Interviewer: The target is a DUF6960 family protein from Deinococcus, possibly one domain of it: MEKVRRFGLYPWFEEHGVHLVHSDDLDAWRALGPYGRVFELLGEEGEYLALGYGDQIFWVRPELWRELRDVPFGVGDRVQTQDRIEGIIYEALWHHQHEQAFYLILKQGRRTTKRYSKYDLT

The starting binder is a nanobody, numbered sequentially like the target: EVQLVESGGGLVQPGGSLRLSCAASGSGFSRAFLAWYRQAPGKGRELVAGIEKKGRTFYADSVKGRFTISRDNAKNTLYLQMNSLRPEDTAVYYCAFAVYDEVTGATKRYWGQGTLVTVSS

The predicted pose of the binder on its target:
Amino acid sequence: MEKVRRFGLYPWFEEHGVHLVHSDDLDAWRALGPYGRVFELLGEEGEYLALGYGDQIFWVRPELWRELRDVPFGVGDRVQTQDRIEGIIYEALWHHQHEQAFYLILKQGRRTTKRYSKYDLT
Amino acid sequence: EVQLVESGGGLVQPGGSLRLSCAASGSGFSRAFLAWYRQAPGKGRELVAGIEKKGRTFYADSVKGRFTISRDNAKNTLYLQMNSLRPEDTAVYYCAFAVYDEVTGATKRYWGQGTLVTVSS
Repeated sequence: MEKVRRFGLYPWFEEHGVHLVHSDDLDAWRALGPYGRVFELLGEEGEYLALGYGDQIFWVRPELWRELRDVPFGVGDRVQTQDRIEGIIYEALWHHQHEQAFYLILKQGRRTTKRYSKYDLT
Repeated sequence: EVQLVESGGGLVQPGGSLRLSCAASGSGFSRAFLAWYRQAPGKGRELVAGIEKKGRTFYADSVKGRFTISRDNAKNTLYLQMNSLRPEDTAVYYCAFAVYDEVTGATKRYWGQGTLVTVSS
């Protein structure tokens, strides 16, 4: 069975070491703050995984990668809420206690703060 | 807004080659993440290859060594060279364009209409 989009976590802090992140990506990685974000695994090349977060791509070593199951959406995806309003996911985050992803949605050009689960979106 | 138009699909025998093109209109091509996805009948859309603005590329395992993604920023065109084609490569191929929009503060994804590739003897 062919795989579809793959998602996961990369719970990195400075004490884990900058060597885990490709030097070309380190400044953007720090600015993003990767802990708690849901990344898309786009591929592998050599010793690195290519992780996507919207239009940003980060090349990281696999040591901290934790693949998730049952995550259907990522940053940049166009979705519809239960009230049939279209939105764009601008953040994909992990709720550690509930062990599921939640999303923040741009609606009608404005960032909203309601947390959506996969069950709230299509 | 961005519009994407794929071309170059068709019927080809196993072992053959095709080159797909995706012409983009609008702004932001040179700073976008560009990718090819494919969708076989009854299956989900899967990533085939990506190229980021810095020029780094990556591929699905199933196509490594056979497919090459490239971009021409002067022509606003994304390419996929597909060699050694197999029946399992049969799918509709979509180009995808993801770019940060500073006005809304969000990444926007754009998709083309798709171009059908059929690999059959």

Designer: Each effect reported here rests on how favorable a predicted interface looks, so structures and outcomes alike are computed rather than measured.

Interviewer: Should I expect the binder's Phe58 to Gly to leave binding intact, or change it?

Designer: The prediction changes greatly, for the worse. In CDR2, Phe58 rests against the target's strand residues Leu42 and Ala50. Glycine has no side chain to cover that hydrophobic surface, which probably explains why no reliable bound arrangement emerges. The starting design remains the current lead.

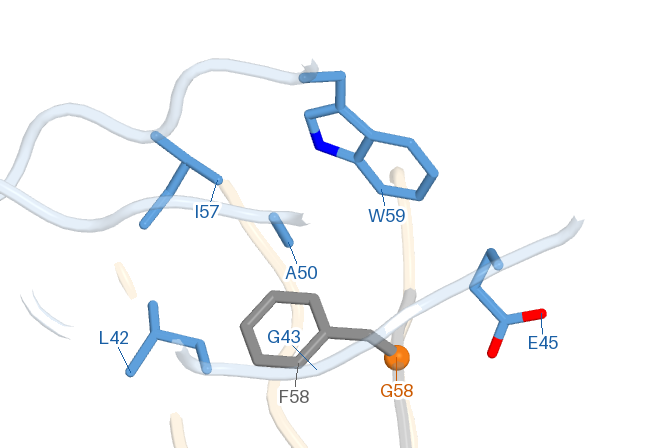
Phe58 to Gly laid onto the earlier pose near target Leu42, Ala50 and Trp59, with the old side chain gray, the new residue orange and target residues blue. Each close-up shows one of several predicted models, with close polar atoms joined by dashes; the text follows the consensus of the predictions, so the two can differ.

Interviewer: What's the likely effect of Thr104 to Val?

Designer: Likely a gain in binding. Both residues lie against target Leu106 from CDR3. Valine replaces threonine's hydroxyl with a methyl, plausibly a better match for a leucine. Although binder Lys54 loses its hydrogen bond to the backbone of target Asp24, this mutant becomes the current lead.

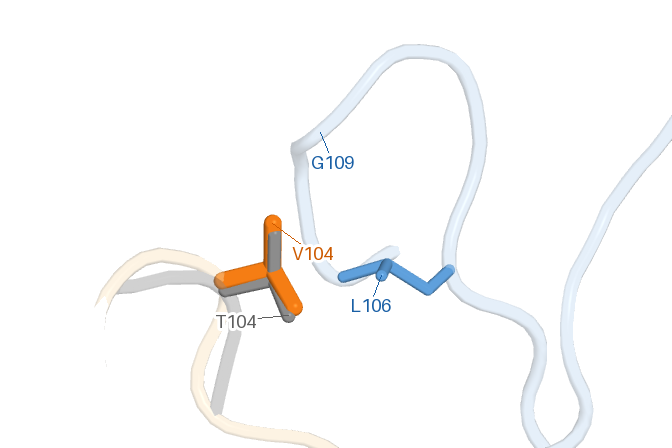
Thr104 to Val, with target Leu106 and Gly109.

Interviewer: Would you expect Tyr100 to Val to loosen the binder's hold?

Designer: Yes, the predicted hold loosens sharply. Tyr100 in CDR3 only grazes target Asp55 and Arg111, yet the valine mutant has no dependable docking position. Those light contacts don't explain such a loss. Perhaps the large ring supports the loop's shape in a way that a short, branched side chain cannot.

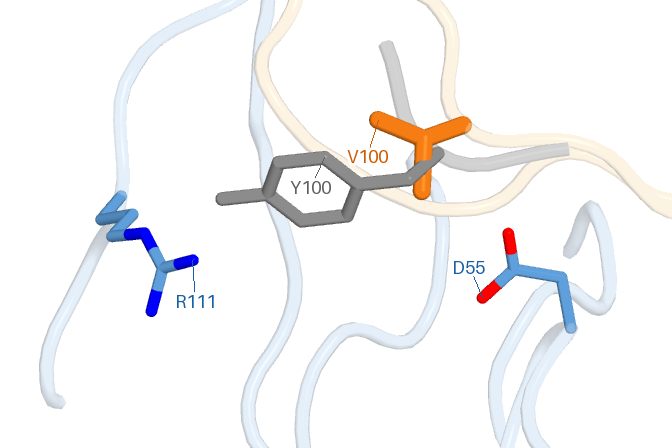
Tyr100 to Val, with target Asp55 and Arg111.

Interviewer: Is Gly55 to Asn an upgrade over the current lead?

Designer: No, it's predicted to be a sideways move. Neither residue at this CDR2 position makes lasting contact with the target. Binder Lys54 regains its hydrogen bond to the backbone of target Asp24, without evident benefit, so Gly55 stays.

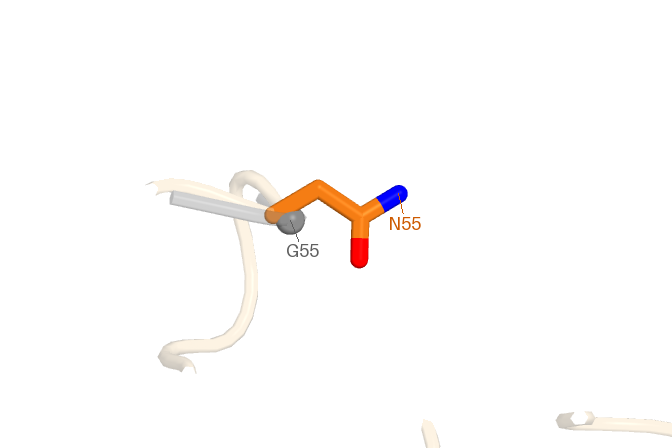
Gly55 to Asn, with no target residue close enough to draw.

Interviewer: Does the Tyr100 to Phe mutant lose or gain affinity?

Designer: Neither, as modelled. Phenylalanine still brushes target Asp55, though no longer Arg111. Set beside the valine result, this suggests that the ring matters and the hydroxyl is dispensable in this design. The current lead keeps tyrosine.

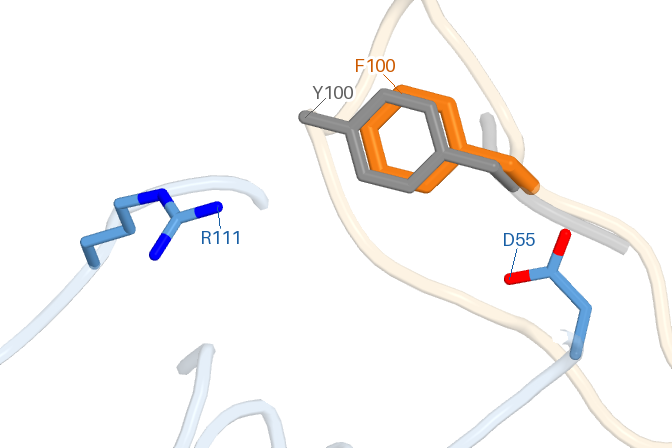
Tyr100 to Phe, with target Asp55 and Arg111.

Interviewer: Will Tyr110 to His change binding or leave it intact?

Designer: It should leave it intact, according to the prediction. Either ring at this CDR3 position only skims target Arg78, so little seems to depend on the choice. The bond from binder Lys54 to target Asp24 reappears here too, but the mutation isn't kept.

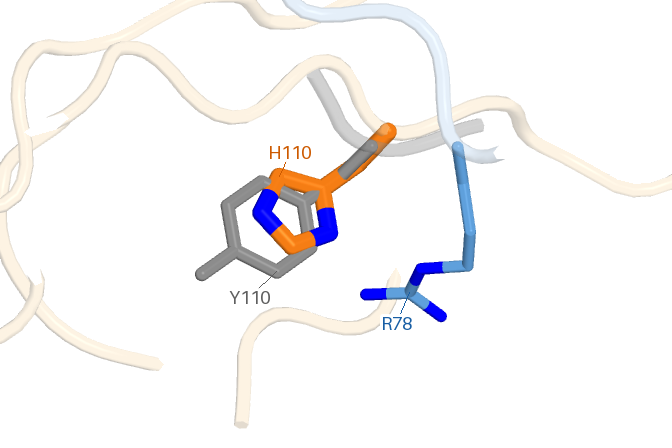
Tyr110 to His, with target Arg78.

Interviewer: What is Arg56 to His likely to do?

Designer: Likely cause a large loss in binding. Arg56 in CDR2 forms a salt bridge with the target's helical Asp25 and lies against its Trp59. Histidine is shorter and mostly uncharged, so it probably cannot do both jobs. The mutant finds no convincing placement on the target.

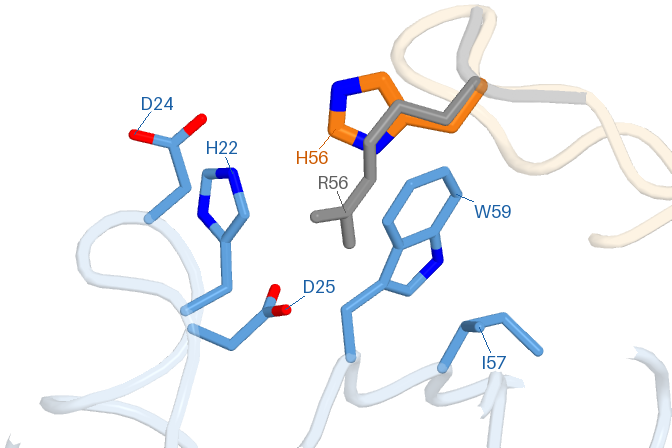
Arg56 to His laid onto the earlier pose, with target His22, Asp24, Asp25, Ile57 and Trp59.

Interviewer: Would Thr107 to Trp loosen the hold?

Designer: Yes, severely in the prediction. Thr107 in CDR3 nestles against target Gly54, Asp55 and Gly76 and hydrogen-bonds to Asp55. Tryptophan removes the hydroxyl and probably crowds a site where the two chains approach closely. No trustworthy complex is obtained.

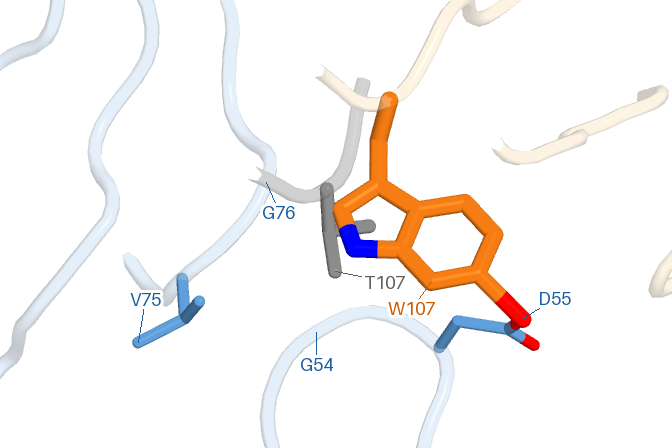
Thr107 to Trp, with target Gly54, Asp55, Val75 and Gly76.

Interviewer: Is Ala98 to Arg an upgrade?

Designer: No, it's a predicted downgrade. Ala98 in CDR3 sits lightly against target Gly54 and Asp55. Arginine adds a salt bridge to target Glu40 and a hydrogen bond to the Gly54 backbone, but brings its positive charge near target Arg5. Other contacts shift too: among the changes, binder Thr107 loses a hydrogen bond to target Asp55, and binder Arg109 loses a backbone bond to target Gly76. Repulsion and rearrangement may outweigh the gains, and alanine stays.

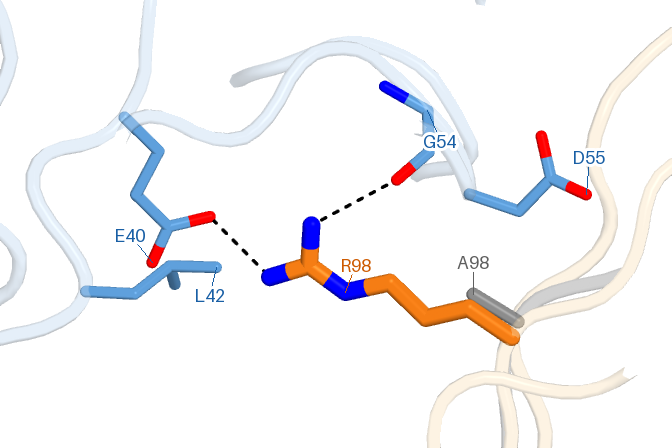
Ala98 to Arg, with target Glu40, Leu42, Gly54 and Asp55.

Interviewer: Does Val104 to Leu gain or lose affinity relative to the current lead?

Designer: The computed result shows neither gain nor loss. Leucine meets target Leu106 just as valine does. The site seems to favor a nonpolar side chain without rewarding extra length, so valine is retained.

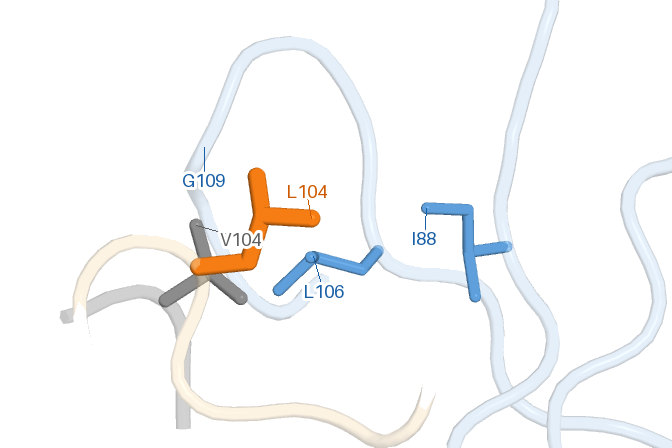
Val104 to Leu, with target Ile88, Leu106 and Gly109.

Interviewer: Should I expect Phe33 to Asp to alter binding?

Designer: Yes, expect it to be far worse. Phe33 in CDR1 covers target Leu42 and Ile57. Aspartate removes the ring and offers a charge to two hydrocarbon side chains, a likely reason the predicted placement becomes unreliable.

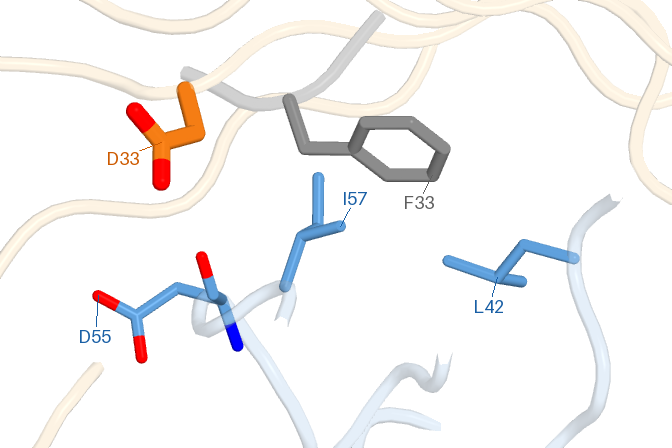
Phe33 to Asp, with target Leu42, Asp55 and Ile57.

Interviewer: What effect is Lys108 to Leu likely to have?

Designer: A predicted gain in binding. Lys108 in CDR3 leans on target Ile88, whereas leucine only grazes Ile88 and Arg78, so closer packing doesn't explain it. Removing a positive charge near target Arg78 may help. Elsewhere, binder Tyr100 gains a hydrogen bond to target Arg111 and binder Lys54 recovers its bond to target Asp24, while binder Arg109 loses its backbone bond to target Gly76. The current lead now carries Val104 and Leu108.

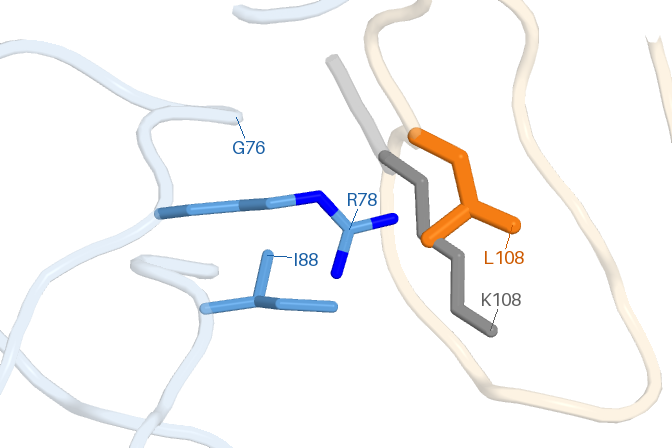
Lys108 to Leu, with target Gly76, Arg78 and Ile88.

Interviewer: Would you expect Glu52 to Asp to loosen the hold?

Designer: No, the modelled hold tightens greatly. Both acids sit against target Ile57 and hydrogen-bond to target Trp59 from CDR2. The difference appears next door, where binder Phe58 now also packs against target Gly43 and Trp59. Being one carbon shorter, aspartate may let this face settle closer while preserving the bond. Asp52 joins the current lead.

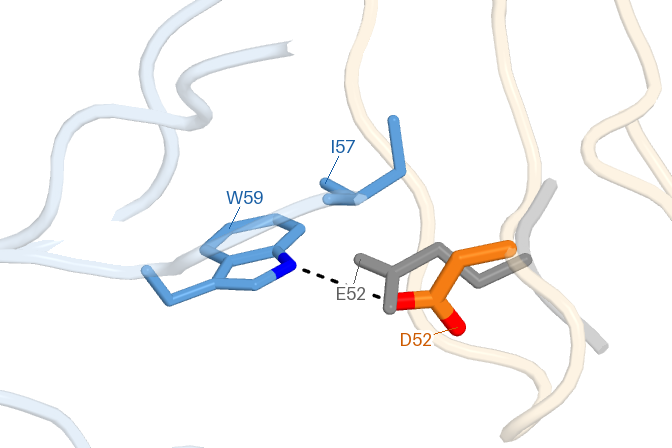
Glu52 to Asp, with target Ile57 and Trp59.

Interviewer: Does Leu108 to Pro improve on the current lead?

Designer: No, it's a major downgrade in the prediction. Proline actually makes fuller contact with target Ile88 than leucine does, and a few new contacts form nearby. But binder Thr107 loses its hydrogen bond to the backbone of target Asp55, binder Tyr100 loses its bond to target Arg111, and binder Ala98 comes away from Asp55. Proline's constrained backbone probably distorts CDR3, so leucine stays.

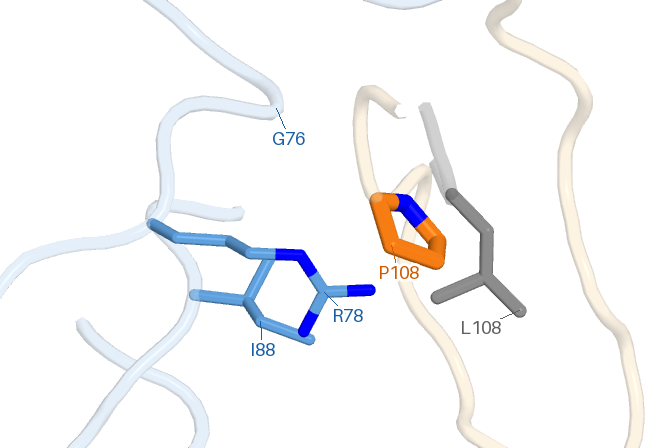
Leu108 to Pro, with target Gly76, Arg78 and Ile88.

Interviewer: Does affinity rise or fall with Val99 to Asn?

Designer: Predicted affinity stays about level. Both CDR3 residues make only glancing contact with target Asp55. Binder Lys53 gains a salt bridge to that aspartate and binder Tyr100 a backbone hydrogen bond, while binder Thr107 loses a bond to it and some packing slips elsewhere. The exchanges may cancel, and the mutation isn't adopted.

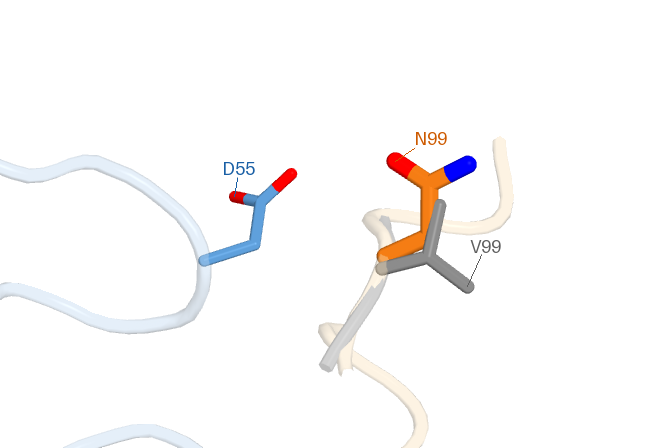
Val99 to Asn, with target Asp55.

Interviewer: Should Thr107 to Lys leave binding intact, or change it?

Designer: It changes predicted binding, much for the worse. Lysine makes a salt bridge with target Asp55 and hydrogen bonds to target Gln56 and the Tyr53 backbone. However, threonine's hydrogen bonds to Asp55 and its contact with Gly76 disappear. So do the links from binder Asp52, Tyr100 and Val104 to target Trp59, Arg111 and Leu106, respectively. Together with the tryptophan result, this suggests that a large side chain here displaces the binder, even when its charge is complementary.

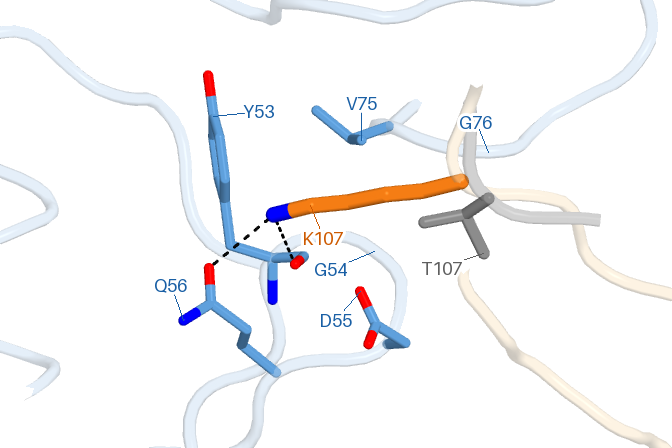
Thr107 to Lys, with target Tyr53, Gly54, Asp55, Gln56, Val75 and Gly76.

Interviewer: What's the likely effect of Arg109 to Asp?

Designer: Likely a steep loss in binding. Despite lying near target Arg5, this CDR3 arginine forms a salt bridge with target Asp77, hydrogen-bonds to the Val75 backbone and rests on Gly76. Aspartate gives up all of that and puts a negative charge beside Asp77, presumably turning attraction into repulsion.

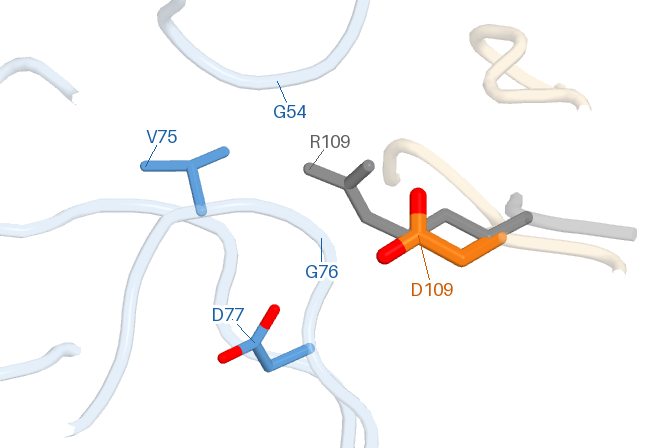
Arg109 to Asp, with target Gly54, Val75, Gly76 and Asp77.

Interviewer: Would Gly105 to Leu loosen the hold?

Designer: No, the predicted hold is essentially unchanged. This CDR3 position hydrogen-bonds to target Arg111 through its backbone, which leucine can do as well. The new side chain also lies against Arg111, but packing elsewhere shifts, with binder Ala106 leaving target Ile88, for example. There is no net benefit, so glycine stays.

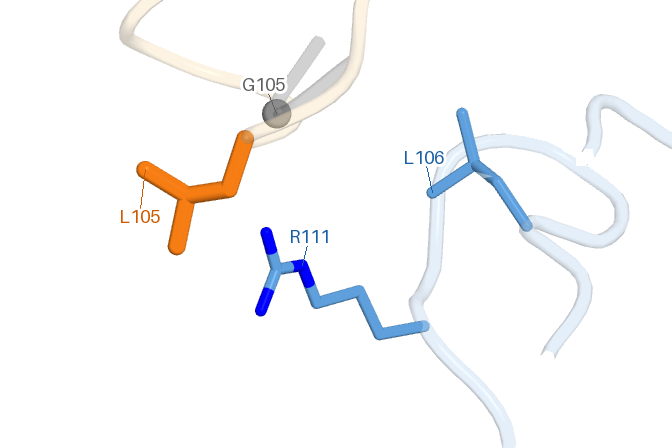
Gly105 to Leu, with target Leu106 and Arg111.

Interviewer: Which design comes out best overall?

Designer: The one combining Thr104 to Val, Lys108 to Leu and Glu52 to Asp. It has a confidently modelled interface and is predicted to bind far better than the starting nanobody: EVQLVESGGGLVQPGGSLRLSCAASGSGFSRAFLAWYRQAPGKGRELVAGIDKKGRTFYADSVKGRFTISRDNAKNTLYLQMNSLRPEDTAVYYCAFAVYDEVVGATLRYWGQGTLVTVSS

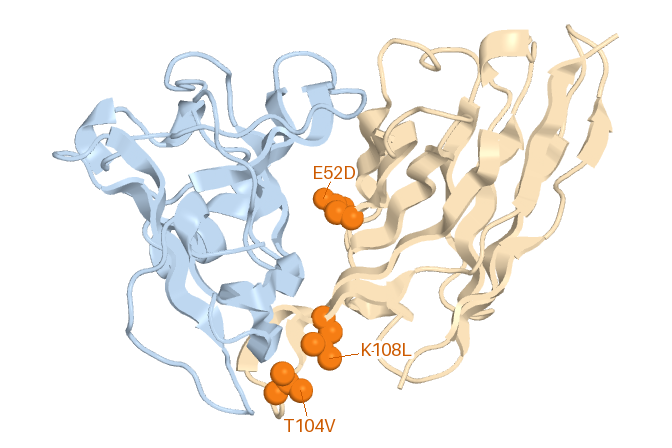
The whole final complex, with the target pale blue, the binder pale orange and the side chains that differ from the start as orange spheres.

Interviewer: What does this target want from a binder?

Designer: The predictions favor aromatic rings at binder positions 33 and 58, covering the hydrophobic strand surface around target Leu42, Ala50 and Ile57. Beside them, they favor a short acid at 52 to hydrogen-bond with target Trp59, and arginine at 56 to reach target Asp25 while lying against Trp59.

In CDR3, they favor a small hydroxyl-bearing residue at 107 against target Gly54, Asp55 and Gly76, and arginine at 109 for target Asp77. Position 100 does best with an aromatic ring, 104 with valine or leucine against target Leu106, and 108 with leucine. Binder positions 55, 99, 105 and 110 tolerate the substitutions tried.

The changes they disfavor are stripping away the rings at 33, 58 or 100, replacing either key arginine, putting bulk at 107 or arginine at 98, and introducing proline at 108. A new salt bridge offers little predicted benefit when it unsettles the contacts around it.